Interviewer: Our subject is the surface a 66-residue minibinder covers on a MarR family transcriptional regulator from Bacillales.

The target sequence: MGVDERNARGGFPRKEGERADRREAGEGGGWAIAEEVEWHLRHVSALLKQKGRELLQETPLTPPQFIALQWLKEAGNLTIGELSAKMYLANSTVTDLVDRLERGGYVRRVRASHDRRVVRVELLEAGRTIIDEVIRRRQAYLAGLLRRFSPEEAEQLRRLLARLHAEMLREFESGRPVHRDD

The starting binder: LEELYRLLREFVELKENGASNEEIEAVMQKYHDAAQKAAESVSEEDKEEYKDVGEDFAEKVYDYQN

Predicted starting complex, target first:
Amino acid sequence: MGVDERNARGGFPRKEGERADRREAGEGGGWAIAEEVEWHLRHVSALLKQKGRELLQETPLTPPQFIALQWLKEAGNLTIGELSAKMYLANSTVTDLVDRLERGGYVRRVRASHDRRVVRVELLEAGRTIIDEVIRRRQAYLAGLLRRFSPEEAEQLRRLLARLHAEMLREFESGRPVHRDD
Amino acid sequence: LEELYRLLREFVELKENGASNEEIEAVMQKYHDAAQKAAESVSEEDKEEYKDVGEDFAEKVYDYQN
């Protein structure tokens, strides 16, 4: 149902309706592979995000709780302040989130023996399990879709996506556009 | 509280306009700083609304990161 989007809303003006029929614009040369790849990446990404949120809703976790557990899984443990900074939330908001996660058995607080103001939040096995389960369900969804592909197609998709991802990471981490010769 | 709503709107607008990750993360940091400051002075009558806007922002951060 892609109705009504004229593509003119994105801060950059587009050419008028001369491009209404891409095939007529030039026998293959009128449509860019990049245009189609961009469209598919954008729409597939949106559908994956929607599916991820649906799968999360099948758990007792809210989205902020899920993010907190992800950070704790990556770091091992964090203070409330460190977690707040990573999540861009006020300490009081993260304290409330941690209270709820602790009541659910997903994390625990640990206080330093010499300084009770230092409270670290540790991920418990139940918290690790629920995070891994959500990730596993996301992957199972894709596995189901990929069964409709031949093994060769699925492998090609994996390889090409990995290459695109690596090229983008290189450009972003370098901070310098690779097309500087324009 | 008004500053938090303004920053939330700015975050949404930057995402919708395709702003860079650096611009978006700068607004997220401004939100964090403003929310920390507001926590020191939020009235009892505003506490529930303060929590609601924080949870709204956290959900939008989830959508940005995932």

What does that surface look like?

Designer: It is mostly helical. The target's L56, P63, P64, F66 and I67 are hydrophobic, with the basic K49, R53 and R138 nearby. A loop carrying Y88, L89 and A90 leads into a more polar stretch with N91, T93 and D96. Every structure and outcome we discuss is a model's prediction, with no experiment behind it.

Interviewer: Each trial edits the best design so far, the template. What about A58M, in the binder's third helix?

Designer: The starting design has no reliable placement on the target, so A58 has no known partners. The edit is predicted to diminish binding. With methionine the placement remains uncertain, so contacts cannot explain the result. Alanine stays.

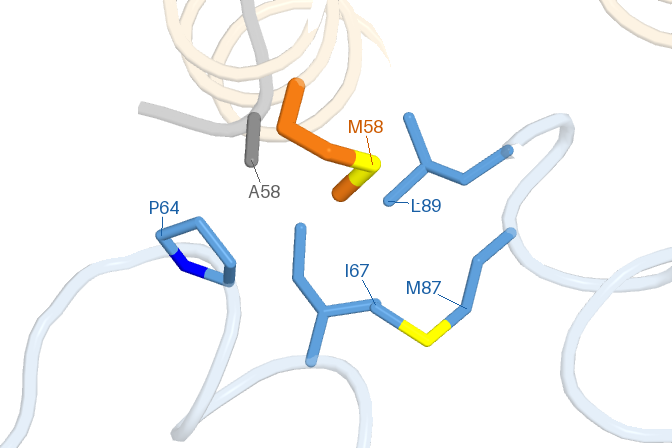
A58M near target P64, I67, M87 and L89, with the old side chain in gray, the new one in orange and target residues in blue. Throughout, dashed lines are the polar contacts of just the one model drawn; only those that persist from model to model count as bonds in the text.

Interviewer: And Y31F+G54Q, in the second and third helices?

Designer: Neither old residue has contacts we can trust. Together the edits are predicted to boost binding greatly, and a defined pose appears. F31 only grazes target Y88 and L89. Q54 rests against target L89 and T93 and hydrogen-bonds to T93 and the backbone of A90. Its amide plausibly anchors the helix as glycine could not, though this trial cannot divide the credit. Both edits enter the template.

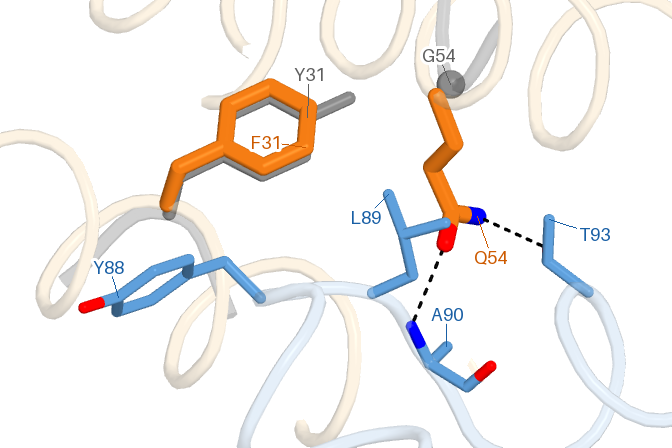
Y31F+G54Q with target Y88, L89, A90 and T93.

Interviewer: What happens with Q65E, at the end of the third helix?

Designer: Q65 just brushes target I67. The change is predicted to be advantageous, and we carry it forward. E65 has no lasting contact itself, but the backbone of binder Y64 gains a hydrogen bond to target K49, while binder A58 leaves target L89. A negative charge may suit the basic neighborhood, but no direct contact shows that.

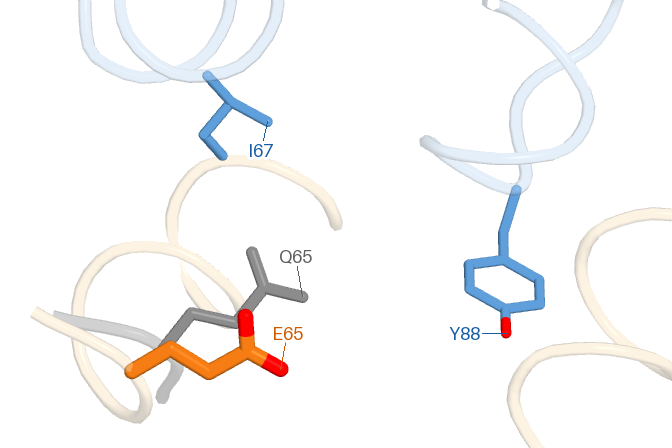
Q65E with target I67 and Y88.

Interviewer: How does Y50F fare?

Designer: Y50, in the third helix, lightly touches target A90, S92 and T93. Removing its hydroxyl is predicted to be tolerated, with little change either way. F50 settles against A90, and binder H32 trades target S84 for A85 and L89. The hydroxyl seems to matter little, and the template keeps tyrosine.

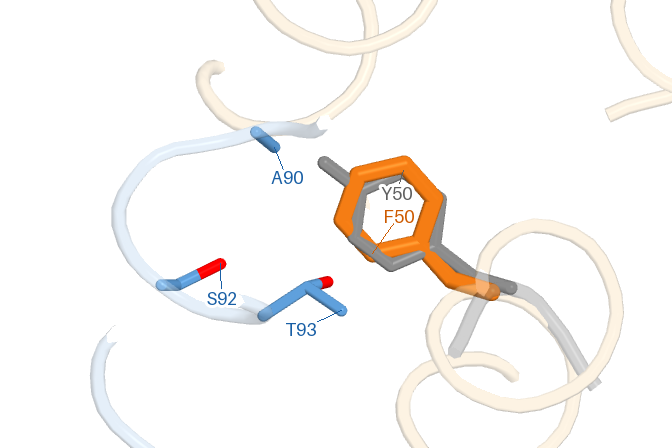
Y50F with target A90, S92 and T93.

Interviewer: Take F31L+A35G, both in the second helix.

Designer: F31 skims target Y88 and L89, and A35 skims A90. The pair is predicted to be severely damaging, so both are dropped. L31 makes no steady contact, G35 stays marginally near A90, and the binder shifts. Binder K51 loses its salt bridge to target D96, and Q54 no longer packs against L89. Leucine is smaller than phenylalanine and glycine destabilizes helices, so either could undermine the support for this face.

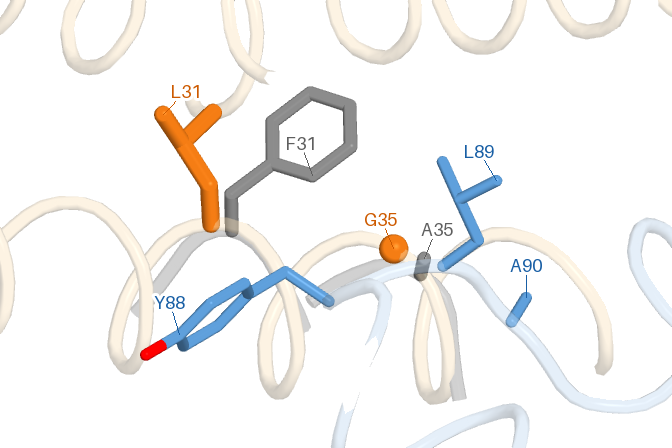
F31L+A35G with target Y88, L89 and A90.

Interviewer: What about E25D+N66S?

Designer: E25, in the second helix, grazes target Y88. N66, the binder's last residue, lies at the fringe of target K49, F66, Q70 and R138. These edits are predicted to diminish binding sharply and are not kept. D25 has no steady partner, and S66 retains only a faint touch on K49. Both side chains are shorter, so lost reach may be responsible, but such light contacts hardly explain so large a drop, and neither edit can be singled out.

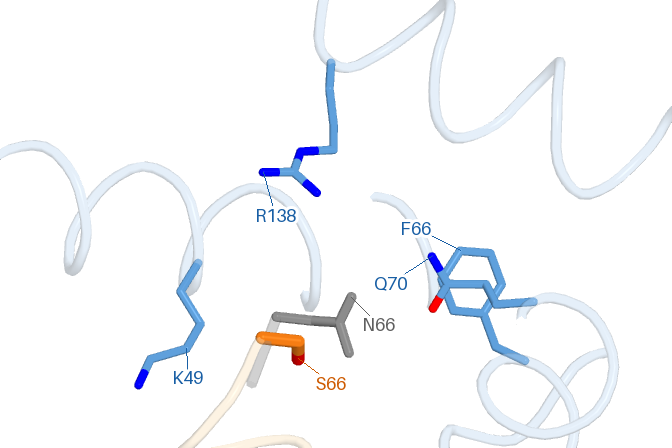
N66S with target K49, F66, Q70 and R138.

Interviewer: What does K51L do?

Designer: K51, in the third helix, lies against target D96 and forms a salt bridge with it. Leucine is predicted to be highly damaging. It only brushes target T93, the pose moves, and binder Y62 loses its packing with target L56 and P63. Leucine cannot pair with a carboxylate, and I infer that the charge pair helps hold the whole helix in register. Lysine remains.

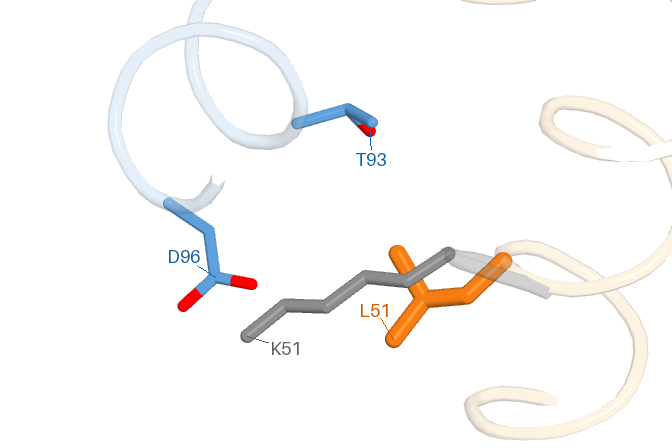
K51L with target T93 and D96.

Interviewer: And A58F on this template?

Designer: Here A58 sits against target P64. Phenylalanine is predicted to diminish binding substantially, so alanine is retained. The ring reaches target I67 and M87 as well as P64, but binder Q54 loses its packing with target L89, and binder F57 with Y88. The added bulk probably displaces its neighbors from the target loop.

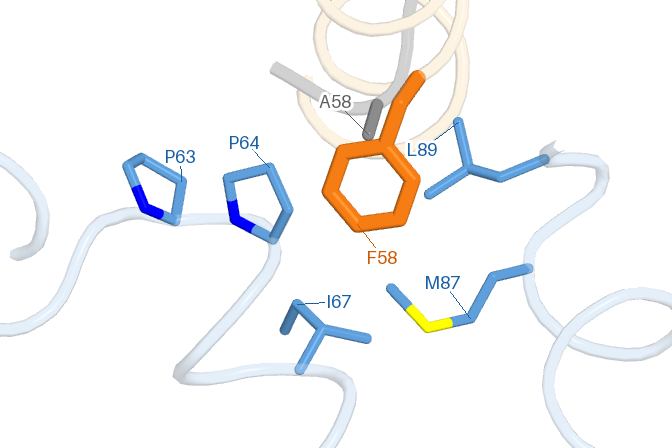
A58F with target P63, P64, I67, M87 and L89.

Interviewer: How about E55M, also in the third helix?

Designer: E55 forms a salt bridge with target R100. Replacing it is predicted to boost binding, and M55 joins the template. Methionine lies against target P64, while the salt bridge goes, as does the hydrogen bond from binder Y64's backbone to target K49. Covering the nonpolar proline ring is apparently worth more than this charge pair, perhaps because exposed charges are already well satisfied by water.

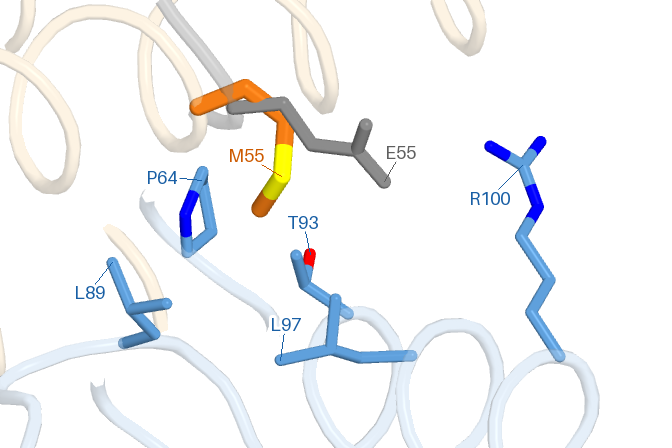
E55M with target P64, L89, T93, L97 and R100.

Interviewer: What do the predictions say about Y62F?

Designer: Y62, late in the third helix, nestles among target L56, P63, F66 and I67. The edit is predicted to be damaging, and tyrosine stays. Phenylalanine touches the same residues, so the contacts don't explain the loss. The hydroxyl seems to contribute, though no hydrogen bond to the target accounts for it.

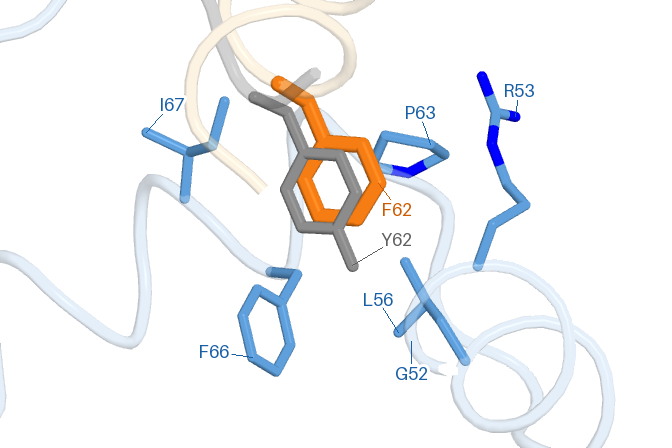
Y62F with target G52, R53, L56, P63, F66 and I67.

Interviewer: And Q54N?

Designer: Q54 packs against target L89 and T93, with hydrogen bonds to T93 and the A90 backbone. Asparagine is predicted to diminish binding heavily and is discarded. It still touches T93 but loses L89 and the hydrogen bonds. Binder K51 also packs less well with target D96, and binder N66 loses a hydrogen bond it makes to target R138 in this template. With one methylene fewer, the amide probably falls short of its partners.

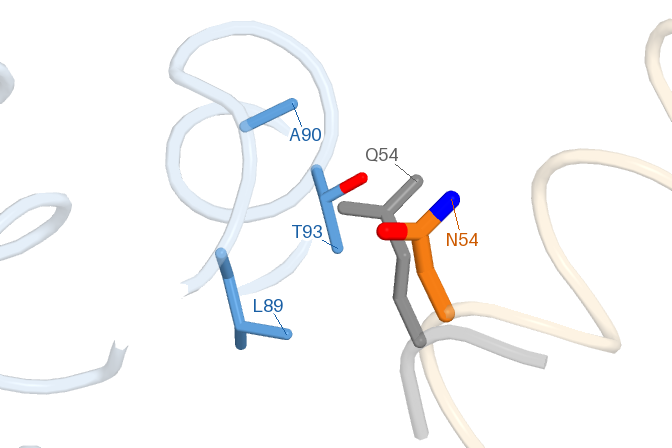
Q54N with target L89, A90 and T93.

Interviewer: Where does A58I come out?

Designer: A58 still rests on target P64. Isoleucine is predicted to be damaging, so the template is unchanged. It touches target P64, I67, M87 and L89, yet the wider contact brings no benefit. Methionine, phenylalanine and isoleucine all fall behind alanine, which suggests that a small side chain lets the helix sit close. Isoleucine's branching also suits a helix less well.

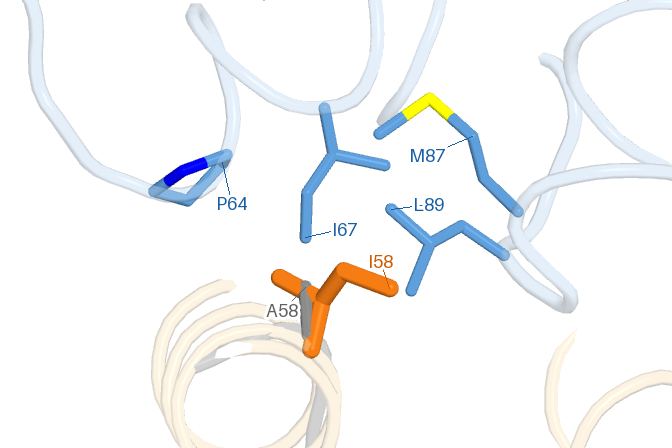
A58I with target P64, I67, M87 and L89.

Interviewer: What is the effect of Y62I?

Designer: Y62 spans target L56, P63, F66 and I67. This substitution is predicted to be strongly damaging and is set aside. Isoleucine keeps P63 and I67 but misses L56 and F66, and binder N66 loses a hydrogen bond to target R138. Phenylalanine covers the whole patch and costs less, so the breadth of an aromatic ring seems to matter beyond hydrophobicity alone.

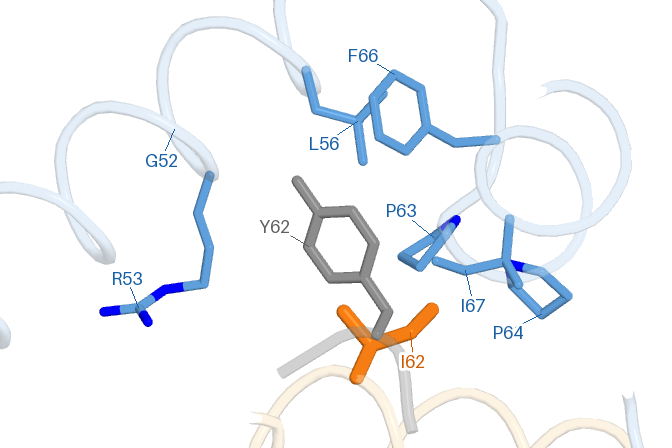
Y62I with target G52, R53, L56, P63, P64, F66 and I67.

Interviewer: And Q54L?

Designer: Q54 combines packing against target L89 and T93 with hydrogen bonds to T93 and the A90 backbone. Leucine is predicted to diminish binding markedly, so glutamine stays. L54 packs against L89, A90 and T93 but cannot hydrogen-bond through its side chain. Binder A35 also loses its packing with target A90, and K51 with D96. Taken with asparagine, this suggests the site needs both reach and a polar tip.

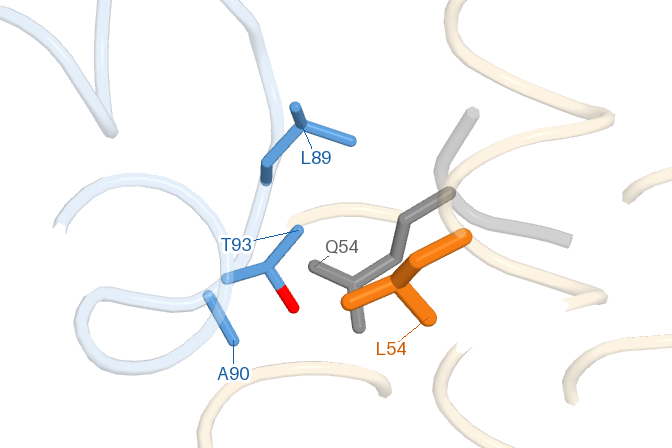
Q54L with target L89, A90 and T93.

Interviewer: What about Y62I+N66A?

Designer: Y62 covers its hydrophobic patch, and N66 hydrogen-bonds to target R138, including through backbone atoms. The combination is predicted to be very damaging and is not adopted. I62 again reaches only target P63 and I67, while A66 gives up R138 and merely grazes K49. Y62I alone already causes a large drop, so we cannot tell what N66A costs.

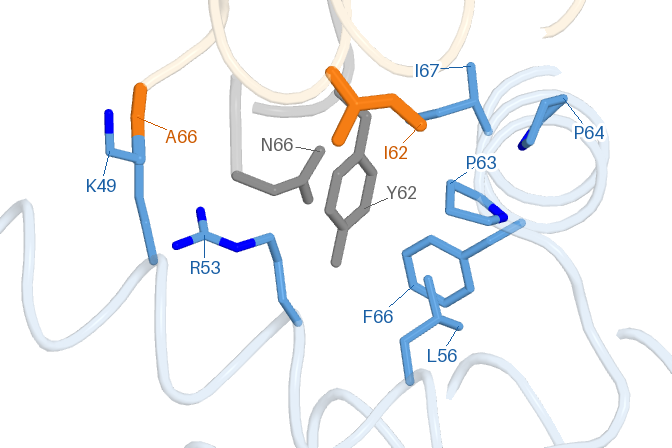
Y62I+N66A with target K49, R53, L56, P63, P64, F66 and I67.

Interviewer: Which design is best overall?

Designer: The one carrying Y31F+G54Q+E55M+Q65E. It is predicted to bind far better than the start, with a confidently modelled interface.

Its sequence is: LEELYRLLREFVELKENGASNEEIEAVMQKFHDAAQKAAESVSEEDKEEYKDVQMDFAEKVYDYEN

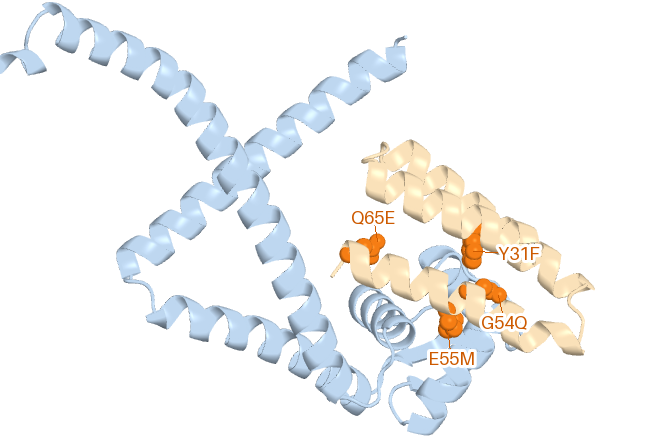
The whole final complex, with the target in pale blue, the binder in pale orange and side chains that differ from the start as orange spheres.

Interviewer: So what does this target want from a binder?

Designer: The predictions favor a third helix with glutamine at 54 to hydrogen-bond to target T93 and the A90 backbone, lysine at 51 to pair with D96, and tyrosine at 62 to cover L56, P63, F66 and I67. Against target P64, they favor methionine at 55 and a small alanine at 58. Glutamate at 65 helps for less obvious reasons.

Other contacts appear in the model without being tested individually. Binder E25, M28, H32, A35, Q36 and F57 surround the target's Y88 to N91 stretch, binder E59 and D63 pair with target R53, and binder N66 meets target R138.

The predictions argue against bulk at 58, a shorter or purely nonpolar side chain at 54, leucine in place of the charge at 51, and removing the ring or hydroxyl at 62. They also disfavor shrinking 31 and 35 together, or 25 and 66 together. Touching more of this target helps only if the rest of the interface stays well seated.